Biochemist: The target is a transposase from Hyphomicrobiales, possibly just one domain of it: MKLLTKAQYDKLLENGRRQAPLKGTEGELDFAPVVKLFNAYGAGTWLLTELDPDEPDIAWALADLGMGCAEFGTISLSELASLRHPLGFTLIERDRSWEASAPVSAYIRASVEAGHIIDHLPAEQQSSQAL

The starting nanobody, numbered sequentially along its chain, is: QVQLVESGGGLVQPGGSLRLSCAASGFTISKFITSWVRQAPGEGFEWVSSIISSGATLDGDSAKGRFTTSRDDAKNTLYLQMSNLQPEDTGVYYCATTIFSISGGLKFSWGQGTQVTVSS

Predicted complex (target, then binder):
């Protein structure tokens, strides 16, 4: 099972290409997350915004690993896809019904405050349009 | 800071029972998949059972009908109740969980193990 559809992969990669010249500047873009990945059997939730255009196995995501905090950082897609239970079933799935309603910064603020991912924002926390 | 400490092993006669404990610290055990695995002398690791975040259990062939896995969320502790033990159950028993590193890598965390010896 692939973690990403072609459309999701292409969008994440395009976001990464747009971001690359802006990284480390005040011009950094605030993308809406493109896809939610989650562990169906325990802790682990990721809201992905972009791929590294030079190494597109690496994604930027708001991550909640079940340790009492949420952080924005990187993760390897191939590492996530390889995670299995000893019975052989894969642990990480794509949420097929989830759609972002805000830029990732809104999710980050809510999630850092809560100490875990908030993946559904109340209307008052859905600020400016997603990029 | 993630730590798992197994205890409750010992010497028991065939047909006997033991209750193993795995005290977890540095994380909330009920949020993670946590497993019992064992290693007999001179052999590889064998998965025994898992408990998932919902509380449902998954049992390996060696555990079915004899071993019961449970979790006490208030004590942050995983248990393995073993009954009708046989010499082939001899080994070191570990509890293990998947912990995702803050730096983005994936890790299994394991305890030091507790020895179970089934012998007449």
């Amino acid at each position: 099972m692939k973690l990403l559809t072609k459309a999701q992969y292409d969008k994440l990669l395009e976001n990464g290409r747009r971001q690359a010249p802006l990284k480390g500047t005040e011009g950094e873009l605030d993308f809406a997350p493109v896809v939610k990945l989650f562990n169906a059997y325990g802790a682990g939730t990721w809201l992905l915004t972009e791929l590294d255009p030079d190494e597109p196995d690496i994604a930027w995501a708001l991550a909640d690993l079940g340790m009492g905090c949420a952080e924005f950082g990187t993760i390897s897609l191939s590492e996530l896809a390889s995670l299995r239970h000893p019975l052989g079933f894969t642990l990480i799935e794509r949420d097929r019904s989830w759609e972002a309603s805000a830029p990732v910064s809104a999710y980050i603020r809510a999630s850092v405050e809560a100490g875990h991912i908030i993946d559904h924002l109340p209307a008052e926390q859905q600020s400016s349009q997603a990029l | 800071q993630v730590q798992l400490v197994e205890s409750g092993g010992g010497l028991v006669q065939p047909g006997g029972s033991l209750r193993l404990s795995c005290a977890a610290s540095g994380f909330t055990i009920s949020k993670f998949i946590t497993s019992w695995v064992r290693q007999a002398p001179g052999e590889g690791f064998e998965w025994v059972s898992s408990i998932i975040s919902s509380g449902a259990t998954l049992d390996g062939d060696s555990a079915k009908g004899r071993f019961t896995t449970s979790r006490d969320d208030a004590k942050n502790t995983l248990y393995l109740q073993m009954s009708n033990l046989q010499p082939e159950d001899t080994g070191v028993y570990y509890c293990a969980t998947t912990i995702f590193s803050i730096s983005g890598g994936l890790k299994f965390s394991w305890g030091q193990g507790t020895q179970v010896t089934v012998s007449s």

Structural biologist: Every structure and outcome here is computed, and none rests on a binding measurement.

Biochemist: What does Leu58Phe do in the binder's CDR2?

Structural biologist: The predicted effect is negative. Neither sequence settles into a reliable pose, so contacts cannot explain the result. The starting design remains the parent.

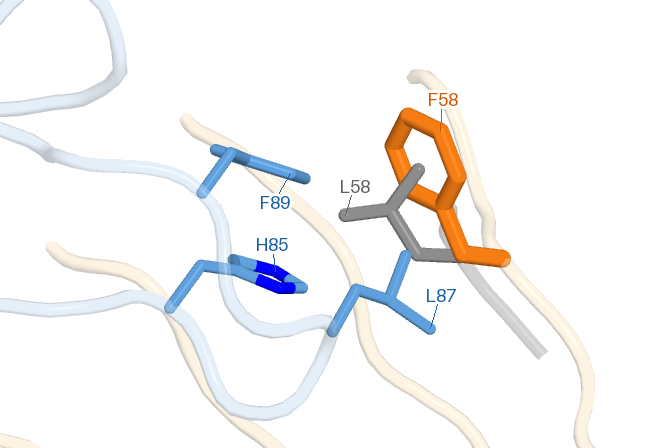
Leu58Phe near target His85, Leu87 and Phe89, with the old side chain gray, the new one orange and target residues blue. Throughout, dashed lines are the polar contacts of just the one model drawn; the description keeps to bonds found in a majority of the models.

Biochemist: And Leu58Phe together with Ile102Met in CDR3?

Structural biologist: Predicted binding is stronger, and this mutant becomes the parent. A credible pose emerges, with Phe58 against the target's His85, Leu87 and Phe89, and Met102 against its Glu71 strand. Since Phe58 alone did not help, methionine makes the difference in this background, perhaps by fitting more flexibly than branched isoleucine.

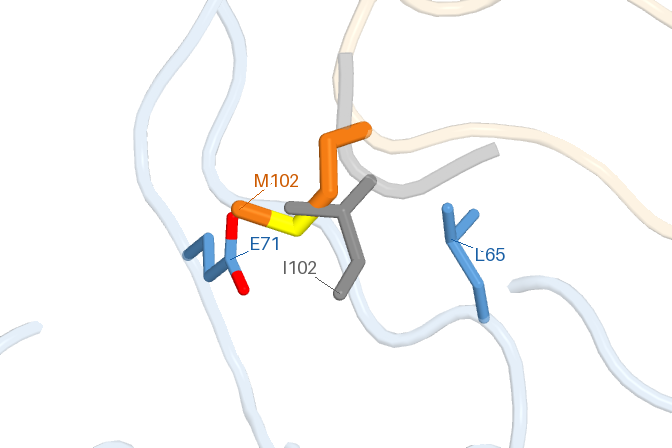
Ile102Met with target Leu65 and Glu71.

Biochemist: What about Phe32Met and Ile33Tyr in CDR1, with Ser53Gly and Met102His?

Structural biologist: Predicted affinity decreases sharply, and the pose becomes uncertain. In the parent, Phe32 lies against target Ala43, Gly66 and Met67, Ile33 meets target Tyr41 and Leu91, and Ser53 hydrogen-bonds to that tyrosine's backbone. All are altered along with Met102, so no single substitution takes the blame.

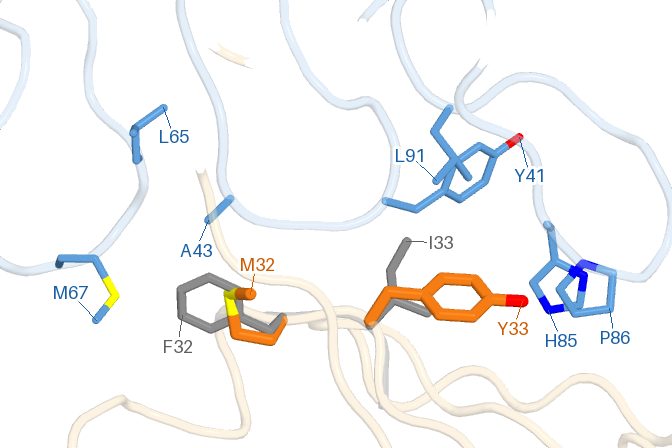
Ile33Tyr and Phe32Met laid onto the parent's pose, near target Tyr41, Ala43, Met67 and Leu91.

Biochemist: How does Ile33Val with Ser53Pro fare?

Structural biologist: The modelled interaction gets much weaker, with no dependable pose. Valine shortens the side chain that reaches target Tyr41 and Leu91. Proline has neither serine's hydroxyl nor its backbone NH, so it probably disrupts the hydrogen bonding to Tyr41. Either change could be responsible.

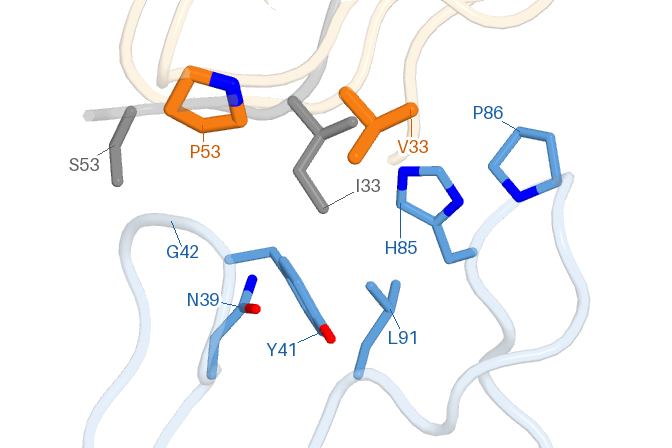
Ile33Val and Ser53Pro with target Tyr41, Gly42 and Leu91.

Biochemist: Next come Lys31Ile, Phe100Ile and Ser103Thr.

Structural biologist: Predicted affinity increases greatly, and all three are carried forward. Ile31 keeps lysine's backbone hydrogen bond to target Ala43 and adds contact with Gly66. Phe100 lay against target Trp46, Leu65, Leu80 and Leu83, whereas Ile100 sits against Asn39, Trp46 and Leu83. Thr103 grazes target Ile75 and Glu79, where serine had no stable contact.

Elsewhere, the binder's Ile99 takes over from Phe27 at target Met67, and its Leu106 loses contact and a hydrogen bond with target Glu79. CDR3 may be better seated, but the substitutions share the credit.

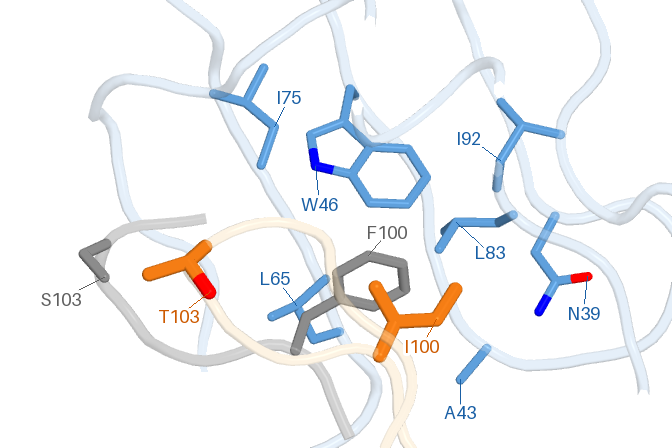
Phe100Ile and Ser103Thr with target Asn39, Trp46, Ile75 and Leu83.

Biochemist: What happens with Gly105Tyr in CDR3?

Structural biologist: Predicted binding is weaker, so the parent stays. Tyrosine only skims target Leu83, just as glycine did. The contacts don't explain the loss, though the loop may need glycine's backbone freedom.

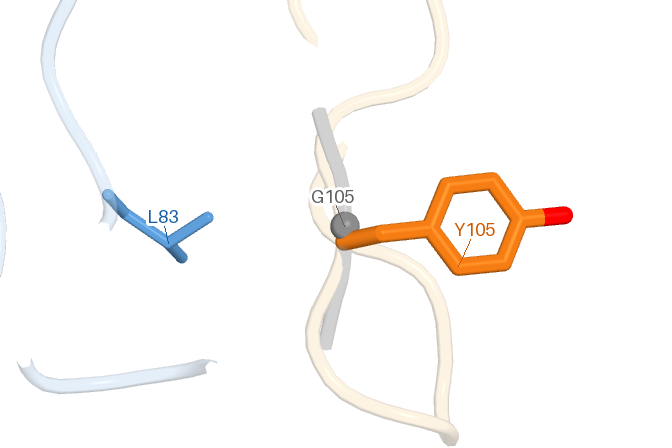
Gly105Tyr beside target Leu83.

Biochemist: And Thr98Arg with Leu106His, in the same loop?

Structural biologist: The predicted effect is strongly negative, and the binder has no clear placement. Thr98 was lightly touching target His85, while Leu106 rested on the target's Leu83 and Leu91. A long, charged arginine may be hard to accommodate, and histidine is a more polar partner for those leucines, but their effects cannot be separated.

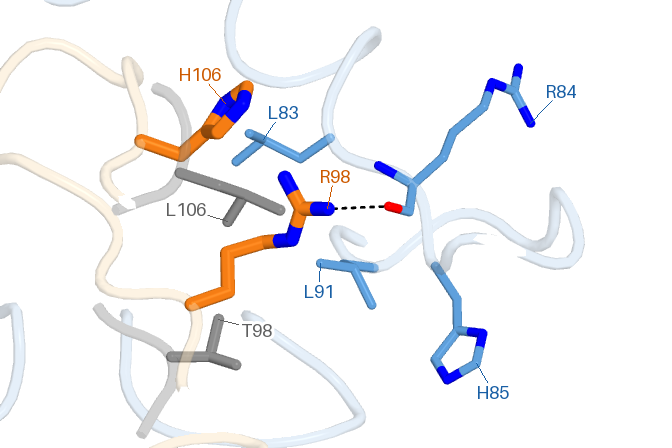
Leu106His and Thr98Arg with target Leu83, Arg84, His85 and Leu91.

Biochemist: Suppose we take Phe32Pro, Phe58Thr, Ile99Asn and Leu106Gly together?

Structural biologist: Predicted affinity decreases steeply, leaving no trustworthy pose. In the parent, Phe32 and Ile99 both meet target Met67, Phe58 meets target Tyr41 and Phe89, and Leu106 covers the target's Leu83 and Leu91. Each replacement is smaller or more polar, so the likely cause is hydrophobic contact lost across all three loops.

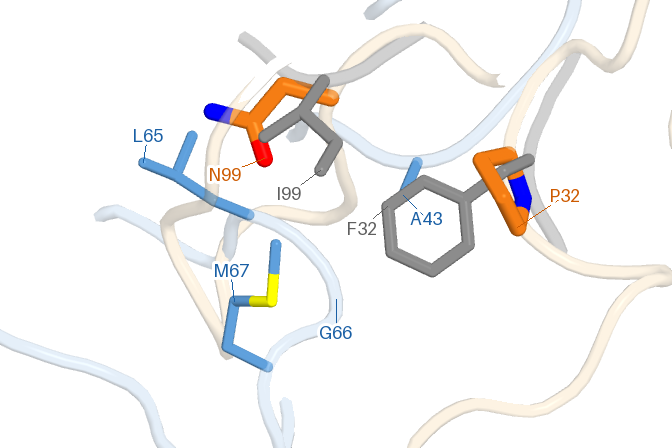
Phe32Pro and Ile99Asn laid onto the parent's pose, near target Ala43, Gly66 and Met67.

Biochemist: What comes of Ile31Asn with Ile99Leu?

Structural biologist: The modelled interaction gets far weaker, although the pose survives. Asn31 keeps the backbone bond to target Ala43 but loses isoleucine's contact with Gly66. Leu99 only brushes target Met67, which Ile99 lay firmly against. Both substitutions loosen contact with the same target loop, which may explain the drop.

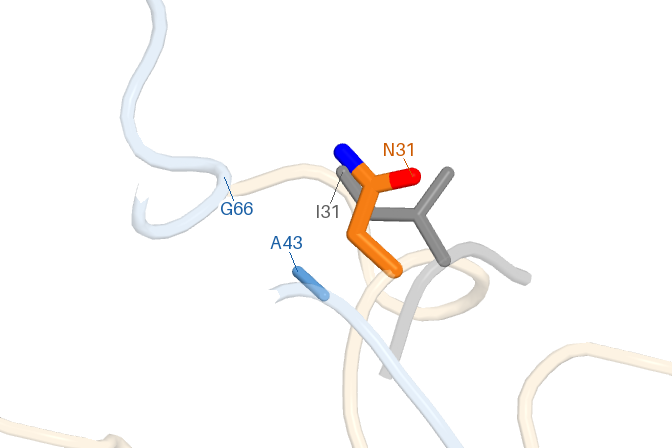
Ile31Asn with target Ala43 and Gly66.

Biochemist: How about Ile52Val alone, in CDR2?

Structural biologist: The predicted effect is positive, giving a new parent. Valine keeps isoleucine's contact with target Tyr41 and also reaches Phe89, as the binder's Ile33 now does too. Removing one carbon may let the binder settle closer to these aromatic rings.

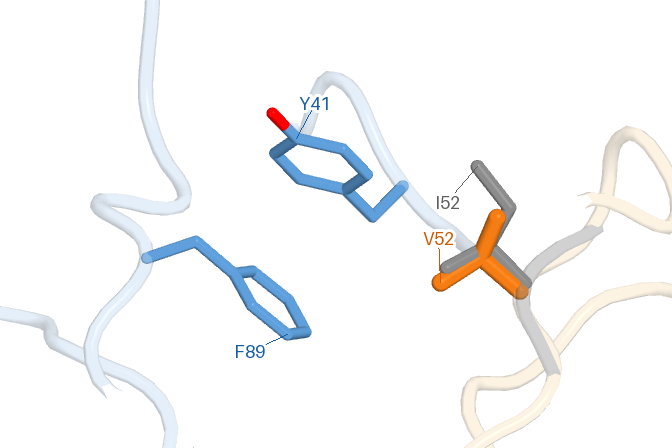
Ile52Val with target Tyr41 and Phe89.

Biochemist: And Ile33Val paired with Phe108Ile?

Structural biologist: Predicted binding is much weaker, and the pose is no longer reliable. Ile33 was touching target Tyr41, His85 and Phe89, while Phe108 in CDR3 lay against target Pro86. Both replacements are smaller and may leave gaps. Valine at 33 has now appeared in two much weaker predictions, though never alone.

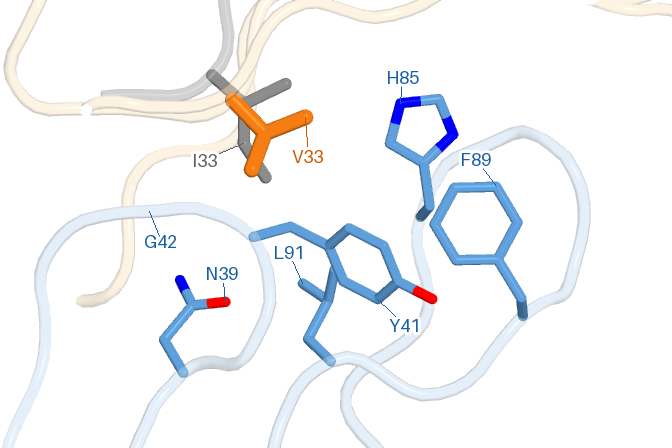
Ile33Val with target Tyr41, His85, Phe89 and Leu91.

Biochemist: What is the result of Ile99Phe with Ser101Thr?

Structural biologist: Predicted affinity increases, and both substitutions join the parent. Phe99 meets target Met67 as isoleucine did, and Thr101 grazes target Leu65 as serine did. Aromatic rings often pair well with methionine, but the unchanged partners don't reveal the source of the gain.

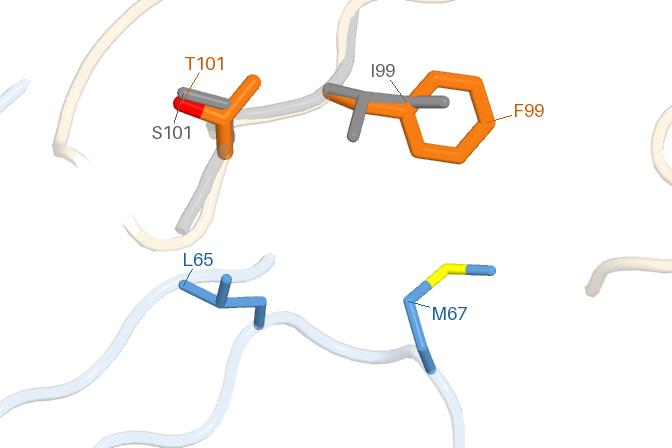
Ile99Phe and Ser101Thr with target Leu65 and Met67.

Biochemist: Then Ile100Glu with Thr101Ala?

Structural biologist: The predicted effect is heavily negative, with no convincing pose. Ile100 occupied a mostly hydrophobic site formed by target Asn39, Trp46, Leu65 and Leu83, where burying a carboxylate should be costly. Thr101 had only slight contact with target Leu65, so glutamate is the likelier cause, though it is not isolated.

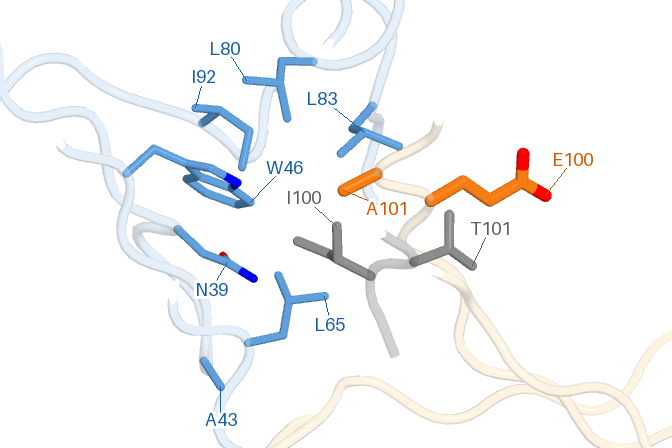
Ile100Glu and Thr101Ala with target Asn39, Trp46, Leu65 and Leu83.

Biochemist: What do Val52Trp, Ile100Asn and Met102Leu do?

Structural biologist: The modelled interaction gets considerably weaker, and the placement is uncertain. Tryptophan may crowd target Tyr41 and Phe89, where valine fitted. Asparagine brings a polar amide to the hydrophobic site around target Trp46, and leucine replaces a methionine that was resting on target Leu65. Any of these could contribute.

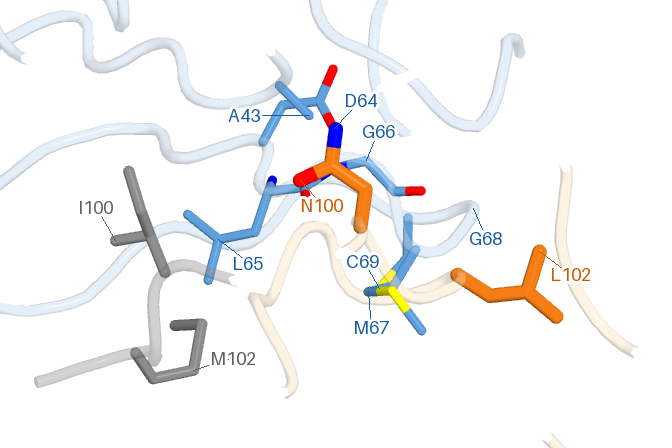
Ile100Asn and Met102Leu laid onto the parent's pose, near target Ala43, Leu65 and Met67.

Biochemist: Now consider Ile31Phe, Thr98Leu, Leu106Glu and Phe108Trp.

Structural biologist: Predicted binding is stronger, and this mutant becomes the parent. Phe31 retains the backbone bond to target Ala43 but gives up Gly66. Position 98 trades a light touch on target His85 for one on Leu91. Glu106 keeps target Leu83 but loses Leu91, and Trp108 follows phenylalanine onto target Pro86.

Elsewhere, the binder's Phe27 regains target Met67, and its Phe58 regains His85. Its Ile33 shifts from target His85 and Phe89 to Leu91, and its Ser35 loses a hydrogen bond to His85. These exchanges don't clearly explain the gain, but they show that the Gly66 contact and a hydrophobic residue at binder position 106 are dispensable here.

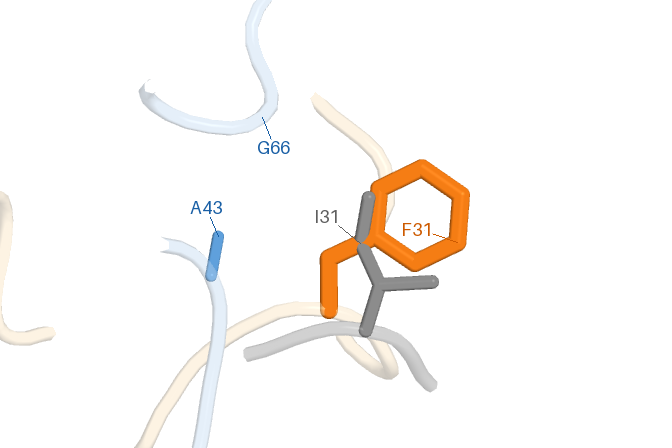
Ile31Phe with target Ala43 and Gly66.

Biochemist: What about Ile33Tyr, Phe58Trp, Ile100Val and Gly105Tyr?

Structural biologist: Predicted affinity decreases markedly, and no reliable pose remains. Larger rings replace Ile33, beside target Tyr41 and Leu91, and Phe58, beside target His85, Leu87 and Phe89. Valine may underfill the site at target Trp46, Leu65 and Leu83. Gly105 was making a backbone hydrogen bond to target Glu79, and only its substitution has already proved unfavorable alone in the predictions.

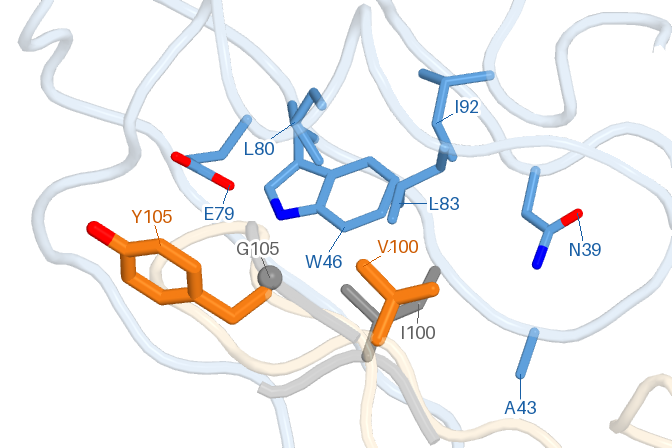
Ile100Val and Gly105Tyr with target Trp46, Glu79 and Leu83.

Biochemist: And Ile100Phe with Thr101Glu?

Structural biologist: Predicted binding is far weaker, so the parent is kept. Phe100 retains isoleucine's contacts with target Trp46, Leu65 and Leu83 and adds Asn39, Ala43 and Ile92. Glu101 skims target Leu65, as threonine did. Elsewhere, the binder's Trp47 and Phe58 lose target His85 and its Ile33 loses Leu91, despite gains that include a hydrogen bond from its Ser35 to His85.

The larger ring may shift the binder, or the new charge may sit poorly. Either way, touching more residues does not guarantee a better prediction.

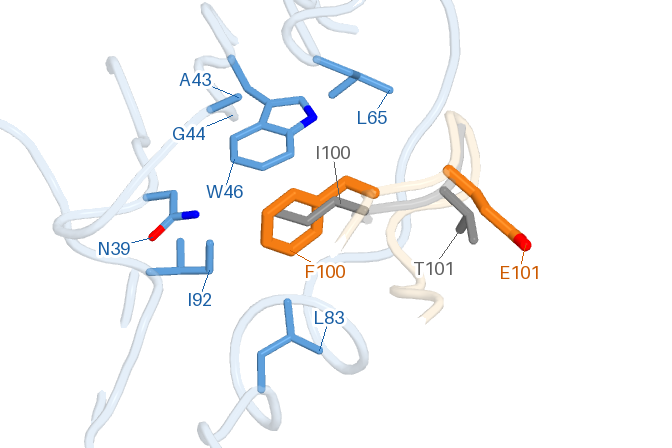
Ile100Phe and Thr101Glu with target Asn39, Trp46, Leu65, Leu83 and Ile92.

Biochemist: Which design comes out best overall?

Structural biologist: The parent that gained Ile31Phe, Thr98Leu, Leu106Glu and Phe108Trp, with a confidently modelled interface and far stronger predicted binding than the start: QVQLVESGGGLVQPGGSLRLSCAASGFTISFFITSWVRQAPGEGFEWVSSIVSSGATFDGDSAKGRFTTSRDDAKNTLYLQMSNLQPEDTGVYYCATLFITMTGGEKWSWGQGTQVTVSS

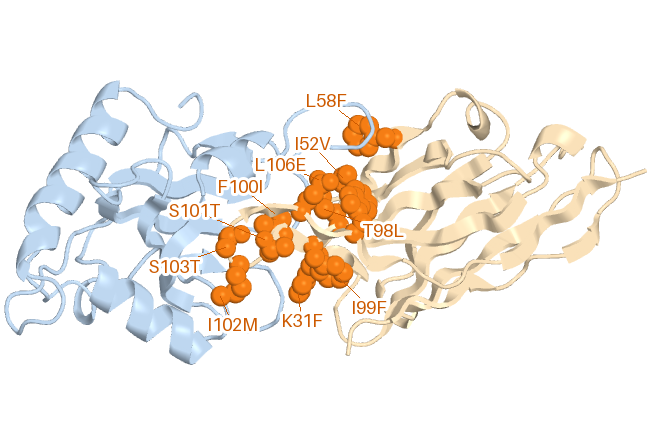
The final complex, with the target pale blue, the binder pale orange and side chains that differ from the start as orange spheres.

Biochemist: So what does this target want from a binder?

Structural biologist: The predictions favor well-fitted hydrophobic side chains, supported by backbone hydrogen bonds. Binder position 100 is best served by isoleucine, against target Trp46, Leu65 and Leu83. Phenylalanines at 27, 32 and 99 gather around target Met67, and a flexible Met102 lies against target Glu71. Medium-sized Ile33 and compact Val52 suit target Tyr41, while aromatic Trp47, Phe58 and Trp108 cover the target loop from His85 to Phe89.

The binder's hydrogen bonds run from Phe31 to target Ala43, Ser53 to Tyr41, Ser50 to His85, Thr103 to Ser76 and Gly105 to Glu79. All but the Ser50 bond involve backbone atoms, so loop shape probably matters as well.

The predictions argue against tyrosine in place of the binder's Gly105. They also disfavor polar or charged residues at 100, resizing Ile33, replacing Ser53, great bulk at 52 and loss of the aromatics at 32, 58 and 108, although those warnings all come from combined substitutions.